# Designing a minibinder against a DUF1905 protein

The target is a DUF1905 domain-containing protein from Hymenobacter: MESFQAEQKFEAVIEADSADGGLFVAVPFSVQEMYGTKGKLPVQTTLDGFPYRTTLAPLGDGHHGLPVPREVRRALGKTVGDTLRVALRHAPEVHVVTLPPDLAGALDAAPAARTFFETLPRPDQRDYVRWLDGAKTTEGRTQRLATTIQRLRNGQKRA

The starting design is a 65-residue minibinder with three helices: SEEEERRFRAQALQIWRIVFAQAEAKGNRDIMARLRRAKDRFLAGEIDYEDFIEEIYELWKELNA

Predicted complex (target, then binder):
Amino acid sequence: MESFQAEQKFEAVIEADSADGGLFVAVPFSVQEMYGTKGKLPVQTTLDGFPYRTTLAPLGDGHHGLPVPREVRRALGKTVGDTLRVALRHAPEVHVVTLPPDLAGALDAAPAARTFFETLPRPDQRDYVRWLDGAKTTEGRTQRLATTIQRLRNGQKRA
Amino acid sequence: SEEEERRFRAQALQIWRIVFAQAEAKGNRDIMARLRRAKDRFLAGEIDYEDFIEEIYELWKELNA
Repeated sequence: MESFQAEQKFEAVIEADSADGGLFVAVPFSVQEMYGTKGKLPVQTTLDGFPYRTTLAPLGDGHHGLPVPREVRRALGKTVGDTLRVALRHAPEVHVVTLPPDLAGALDAAPAARTFFETLPRPDQRDYVRWLDGAKTTEGRTQRLATTIQRLRNGQKRA
Repeated sequence: SEEEERRFRAQALQIWRIVFAQAEAKGNRDIMARLRRAKDRFLAGEIDYEDFIEEIYELWKELNA
């Protein structure tokens, strides 16, 4: 049965979380029944057709919410009480290594390095990110970034 | 937190890549170039991630007009 991997489409009204004022839409189906989890669910969505990647969060009442953060609200010109057209699917890229913007940009400029980086197991990708983040100065980080690209071009993981 | 901010920035770049791929699939070189310039400004710290998302949305809206 493929429905639990299929795209789910719905419309929902944007609500405010009473605790922190954050905006969300309630997911109108049981994530537990559909996807087998009571916890957070990473999803790829479209919000009024605009692509947006996020994580469904449990609301504490057995339902899940899809967050509608400030950047999405401002882009779409929507707020509490507005209807949001949602398409979503489970995005099972669990444990995707989050790349800092400078590393992502440098990899875009160095296709061979990007290709090798993408073949690395996730822990090895994370080792590079951690090493970059461990630099104490901007100059030190710049040097580590250059070294990272050079190693990746040479087919090397972080030593 | 710094870790949270980094996740949001990486999320913006992922959204950028999706929209860029759509522009590429449609052969829209003008929007591709404008998307690259927006990313360059974001990476240089000239615009923040909220402004970056808004620029991506406007280009996406134009791409799909």

All structures here are computed, and changes in binding are predicted rather than measured.

Binder helix 1 lays Q11, I15, I18 and V19 along target residues F50 to R53, where a loop runs into a strand. Helix 3 reaches that loop with I56, Y57 and W60, while its E50, I53 and E54 face a target helix spanning R70 to L76. Each design is made from the best one so far, called the template.

1. F8G/R17D changes two helix 1 residues that have no lasting contact with the target. The pair is expected to enhance affinity greatly and becomes the template. The binder shifts, G8 grazes target E71, and binder Q11 settles against target Y52, while D17 stays out of contact. Removing bulk may allow a better seating, but neither mutation can be credited alone.

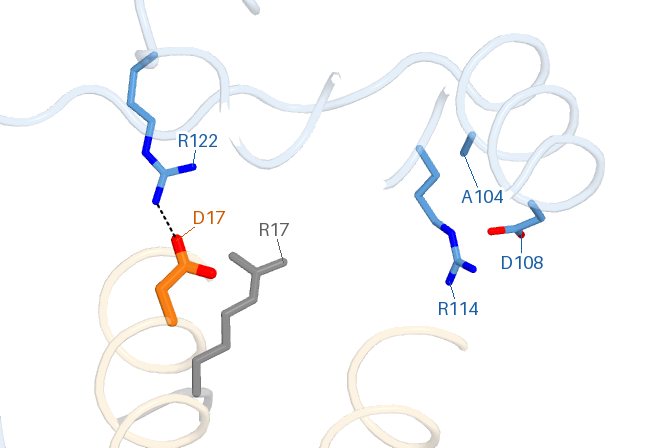
R17D with target A104, D108, R114 and R122, showing the old side chain in gray, the new one in orange and target residues in blue. These views use one predicted model apiece and draw its polar contacts as dashes; a bond that most other predictions lack is treated as absent in the text.

2. I15L reshapes a helix 1 side chain resting on target F50. It scores far below the template. Leucine reaches target F50 and P51, but binder V19 loses its hold on P51, suggesting that shape matters here as well as hydrophobicity.

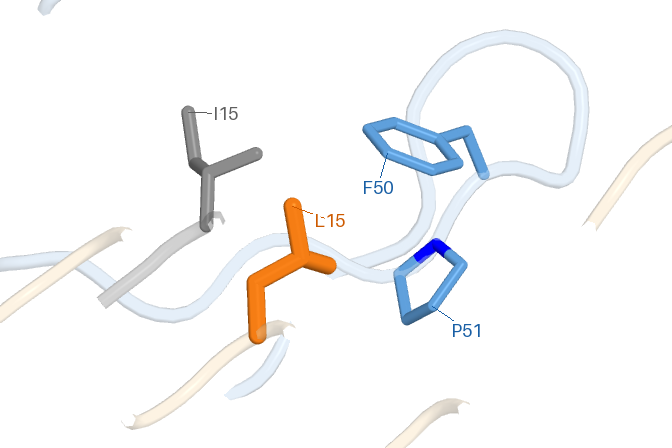
I15L with target F50 and P51.

3. Q22R/W60K replaces a helix 1 glutamine that brushes target P51 and a helix 3 tryptophan covering target G49, F50 and P51. By the model, this design is far less likely to bind, and it has no reliable placement. Losing the broad ring over a nonpolar patch is a plausible cause, though Q22R may contribute.

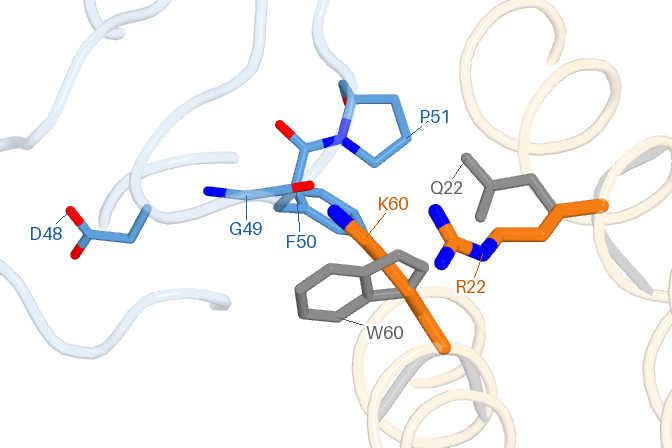
Q22R/W60K laid onto the template's pose, with target D48, G49, F50 and P51.

4. Y57T shortens the helix 3 residue that spans target F50, A75 and L76. The mutation is predicted to destabilize the complex severely, and no convincing pose emerges. Threonine is probably too short to bridge the target's loop and helix.

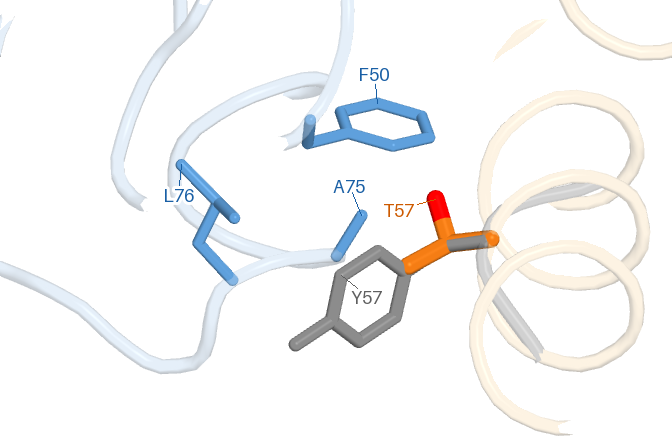
Y57T laid onto the template's pose, with target F50, A75 and L76.

5. I53G removes the helix 3 side chain lying against target E71. It is predicted to be highly damaging, leaving the binder's position uncertain. Glycine offers no side chain for packing and may also loosen the helix.

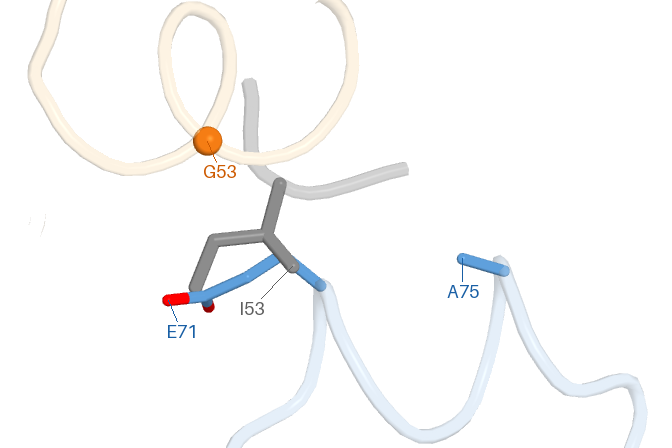
I53G with target E71 and A75.

6. A10Y enlarges a helix 1 residue with no regular target partner. It scores about level with the template and is not kept. In a shifted pose, tyrosine meets target T98, but binder Q11 loses its hydrogen bond to the backbone of target R53. Gains and losses may cancel.

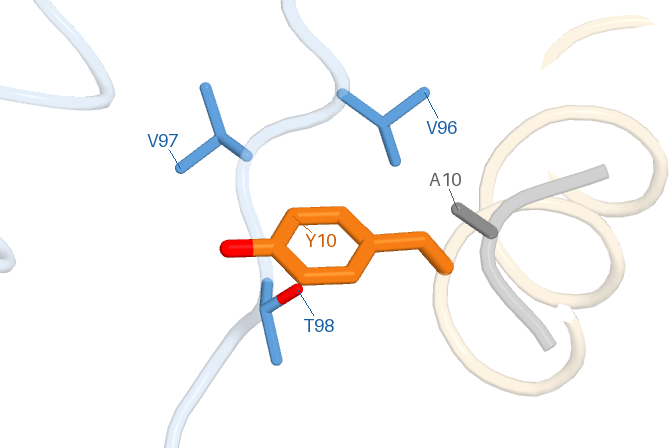
A10Y with target V96, V97 and T98.

7. E54M replaces a helix 3 glutamate that forms a salt bridge with target R74. It is predicted to stabilize the complex and joins the template. Methionine lies against target R74 and A75, so nonpolar contact here seems worth more than the charge pair.

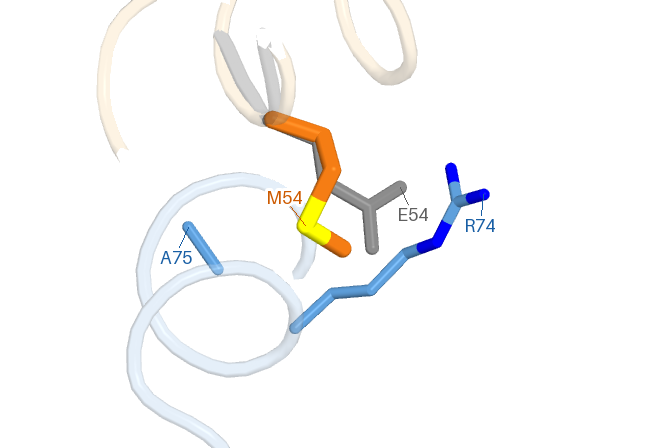
E54M with target R74 and A75.

8. L43E/I53R puts charges at a helix 2 position without steady target contact and at the helix 3 position touching target E71. A large drop in affinity is expected, and the binder cannot be placed with confidence. Arginine could in principle pair with E71, but may fit poorly where isoleucine sat. The effect of L43E is not separated out.

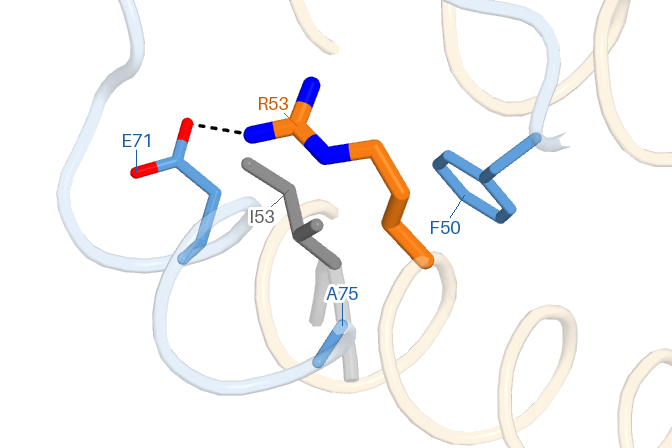
I53R with target F50, E71 and A75.

9. M54R swaps the methionine on target R74 and A75 for arginine. The design scores below the template. Arginine only skims A75, so lost packing is a likely cause, perhaps with some repulsion from R74.

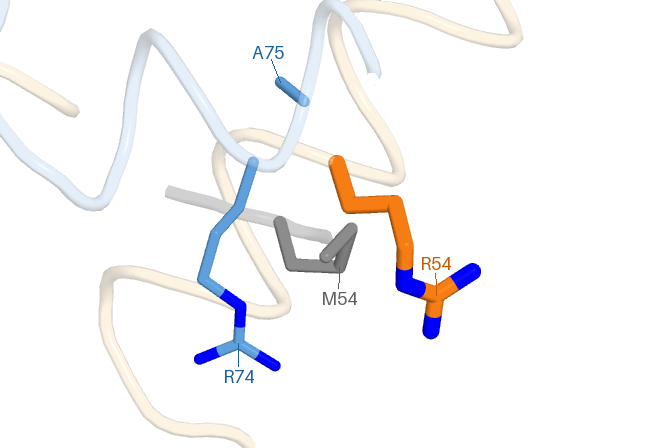
M54R with target R74 and A75.

10. E50Y/W60M alters two helix 3 residues: E50 forms salt bridges with target R70 and R74 and touches E71, while W60 covers target G49 to P51. The pair is predicted to be very damaging, with no dependable pose. Lost charge pairing, lost aromatic surface or both could be responsible.

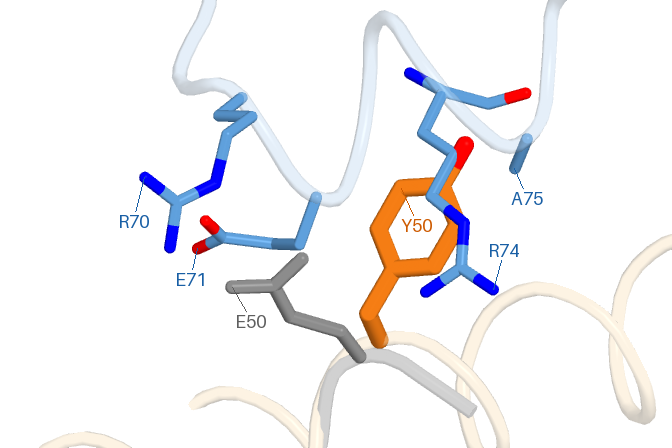
E50Y laid onto the template's pose, with target R70, E71, R74 and A75.

11. I53M puts a more flexible chain in place of the isoleucine on target E71. It is predicted to be tolerated, and the template stays. Methionine keeps that contact and adds target F50, while binder V19 leaves target P51. Another nonpolar residue of similar size apparently serves equally well.

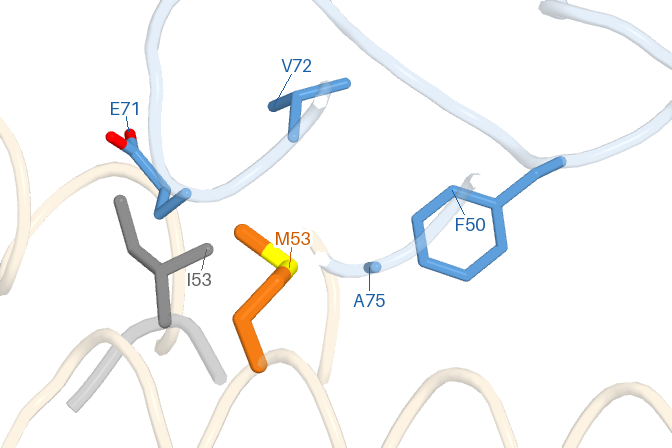
I53M with target F50, E71, V72 and A75.

12. K39W/E50D changes a helix 2 lysine that grazes target L99 and shortens the glutamate paired with target R70 and R74. This is expected to reduce affinity sharply. The pose moves, W39 meets target T119 and P121, and D50 keeps only the R70 salt bridge while sitting near the like charge of target E71. Shorter reach may hurt, or tryptophan may pull the binder askew.

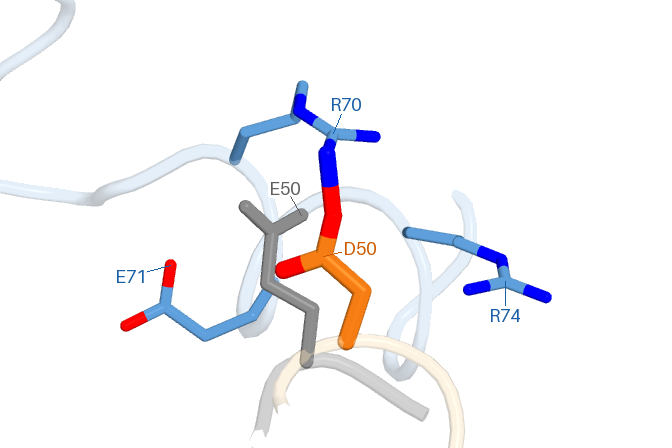
E50D with target R70, E71 and R74.

13. I53K places lysine where isoleucine leans on target E71. It scores far below the template and yields no trustworthy pose. This single mutation suggests that the position needs nonpolar packing, even with an acidic target residue beside it.

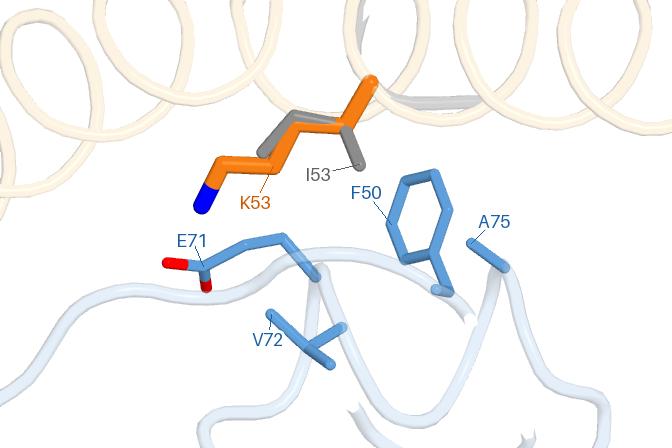
I53K laid onto the template's pose, with target F50, E71, V72 and A75.

14. Q11L replaces the helix 1 glutamine resting on target Y52. The mutation is predicted to be advantageous and is carried forward. Leucine touches target Y52, P69 and E71, and in the adjusted pose binder E4 forms a salt bridge with target R70. A compact hydrophobic group probably suits this space between the target's strand and helix.

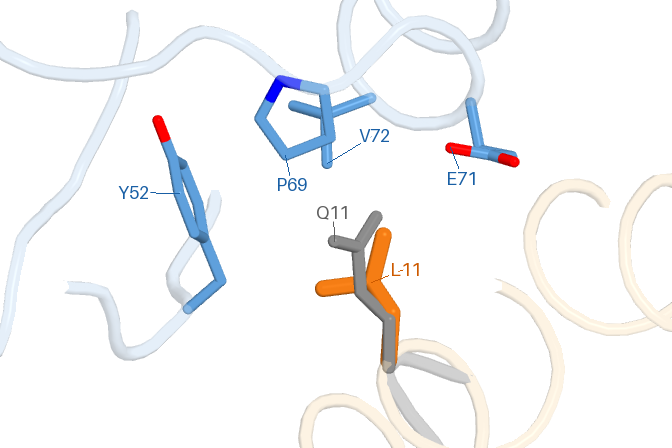
Q11L with target Y52, P69, E71 and V72.

15. L43S/M54K changes a helix 2 leucine outside the interface and the methionine on target R74 and A75. Predicted affinity is about the same, so the template stands. Lysine still sits against A75, although binder D51 loses a salt bridge with R74 as the pose shifts. Its hydrocarbon stem may stand in for methionine.

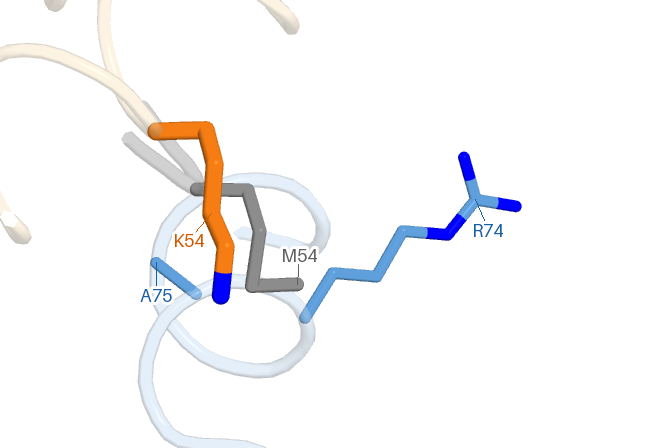
M54K with target R74 and A75.

16. I53L moves the branch point of the side chain touching target E71. By the model, the design is about as likely to bind as the template, which is retained. Leucine contacts target E71 and V72, consistent with a site that accepts several medium-sized nonpolar shapes.

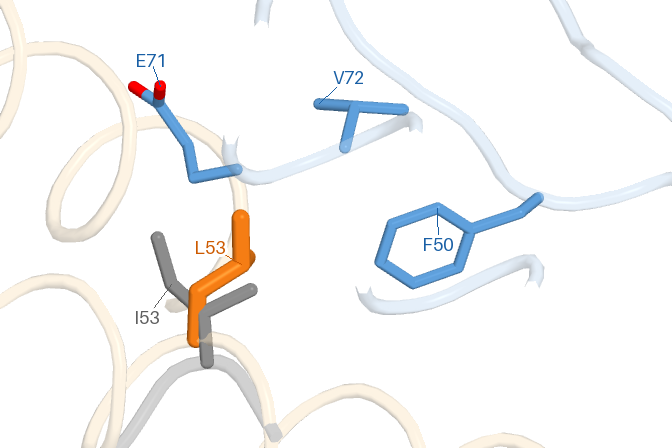
I53L with target F50, E71 and V72.

17. M54V shortens the residue lying across target R74 and A75. The change is predicted to be neutral and is not adopted. The pose shifts, but valine holds on to A75, which may be the contact that matters most at this position.

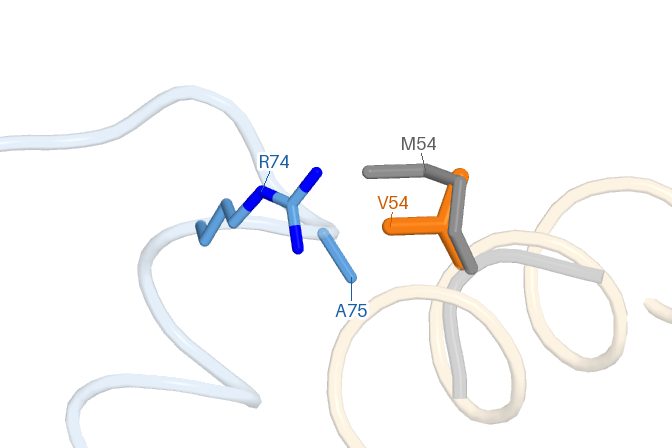
M54V with target R74 and A75.

18. L11W enlarges the residue set among target Y52, P69 and E71. It is predicted to destabilize the complex strongly. Tryptophan touches the same residues, but the binder moves and its E4 loses the salt bridge to target R70. The ring is probably too bulky for the template's seating.

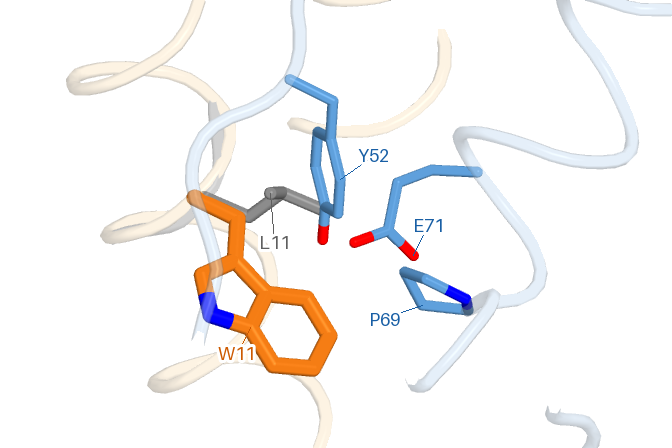
L11W with target Y52, P69 and E71.

19. L43K adds a charge on helix 2, where leucine makes no persistent target contact. It scores on a par with the template and is left out. Lysine finds no partner either, which likely explains the lack of effect.

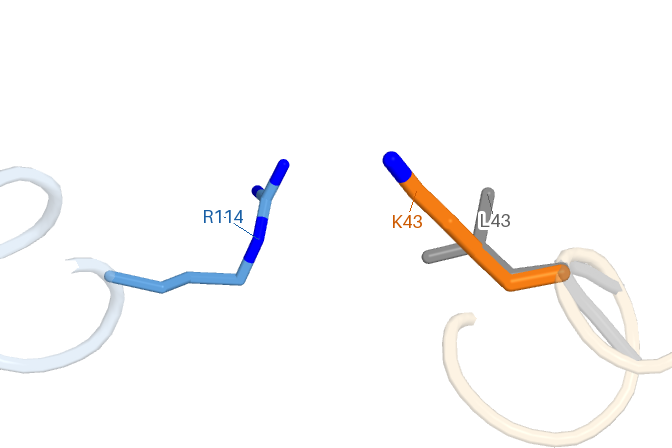
L43K with target R114.

The best design overall is design 14, which carries F8G/Q11L/R17D/E54M and scores far above the start, with a confidently predicted interface: SEEEERRGRALALQIWDIVFAQAEAKGNRDIMARLRRAKDRFLAGEIDYEDFIMEIYELWKELNA

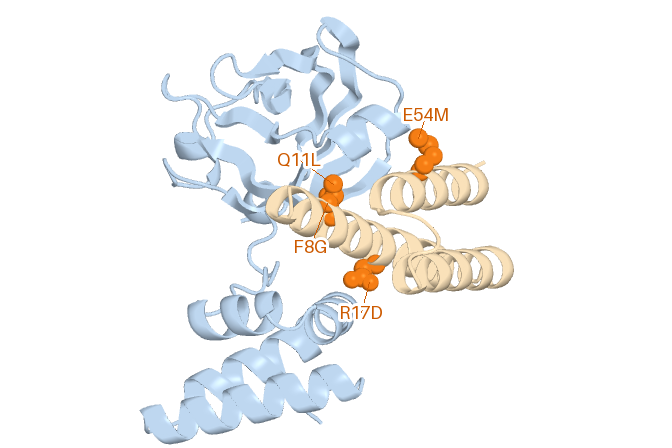
The final complex, with the target in pale blue, the binder in pale orange and side chains that differ from the start as orange spheres.

The predictions favor a binder that covers the target's G49 to Y52 stretch and the neighboring helix with well-fitted, largely nonpolar side chains. On binder helix 1, that means leucine at 11 over glutamine or tryptophan, and isoleucine at 15 over leucine. G8 and D17 are favored as a pair, though neither makes a firm contact.

On binder helix 3, the predictions favor tyrosine at 57 and a medium-sized hydrophobic residue at 53, whether isoleucine, leucine or methionine. Position 54 does best with a side chain that rests on target A75, as methionine, valine and lysine do. Binder W60 over the target loop and E50 by target R70 and R74 look worth keeping, although each was changed only alongside another mutation. Binder positions 10 and 43 appear more permissive. The substitutions to avoid include glycine or a positive charge at 53, arginine at 54, threonine at 57 and tryptophan at 11.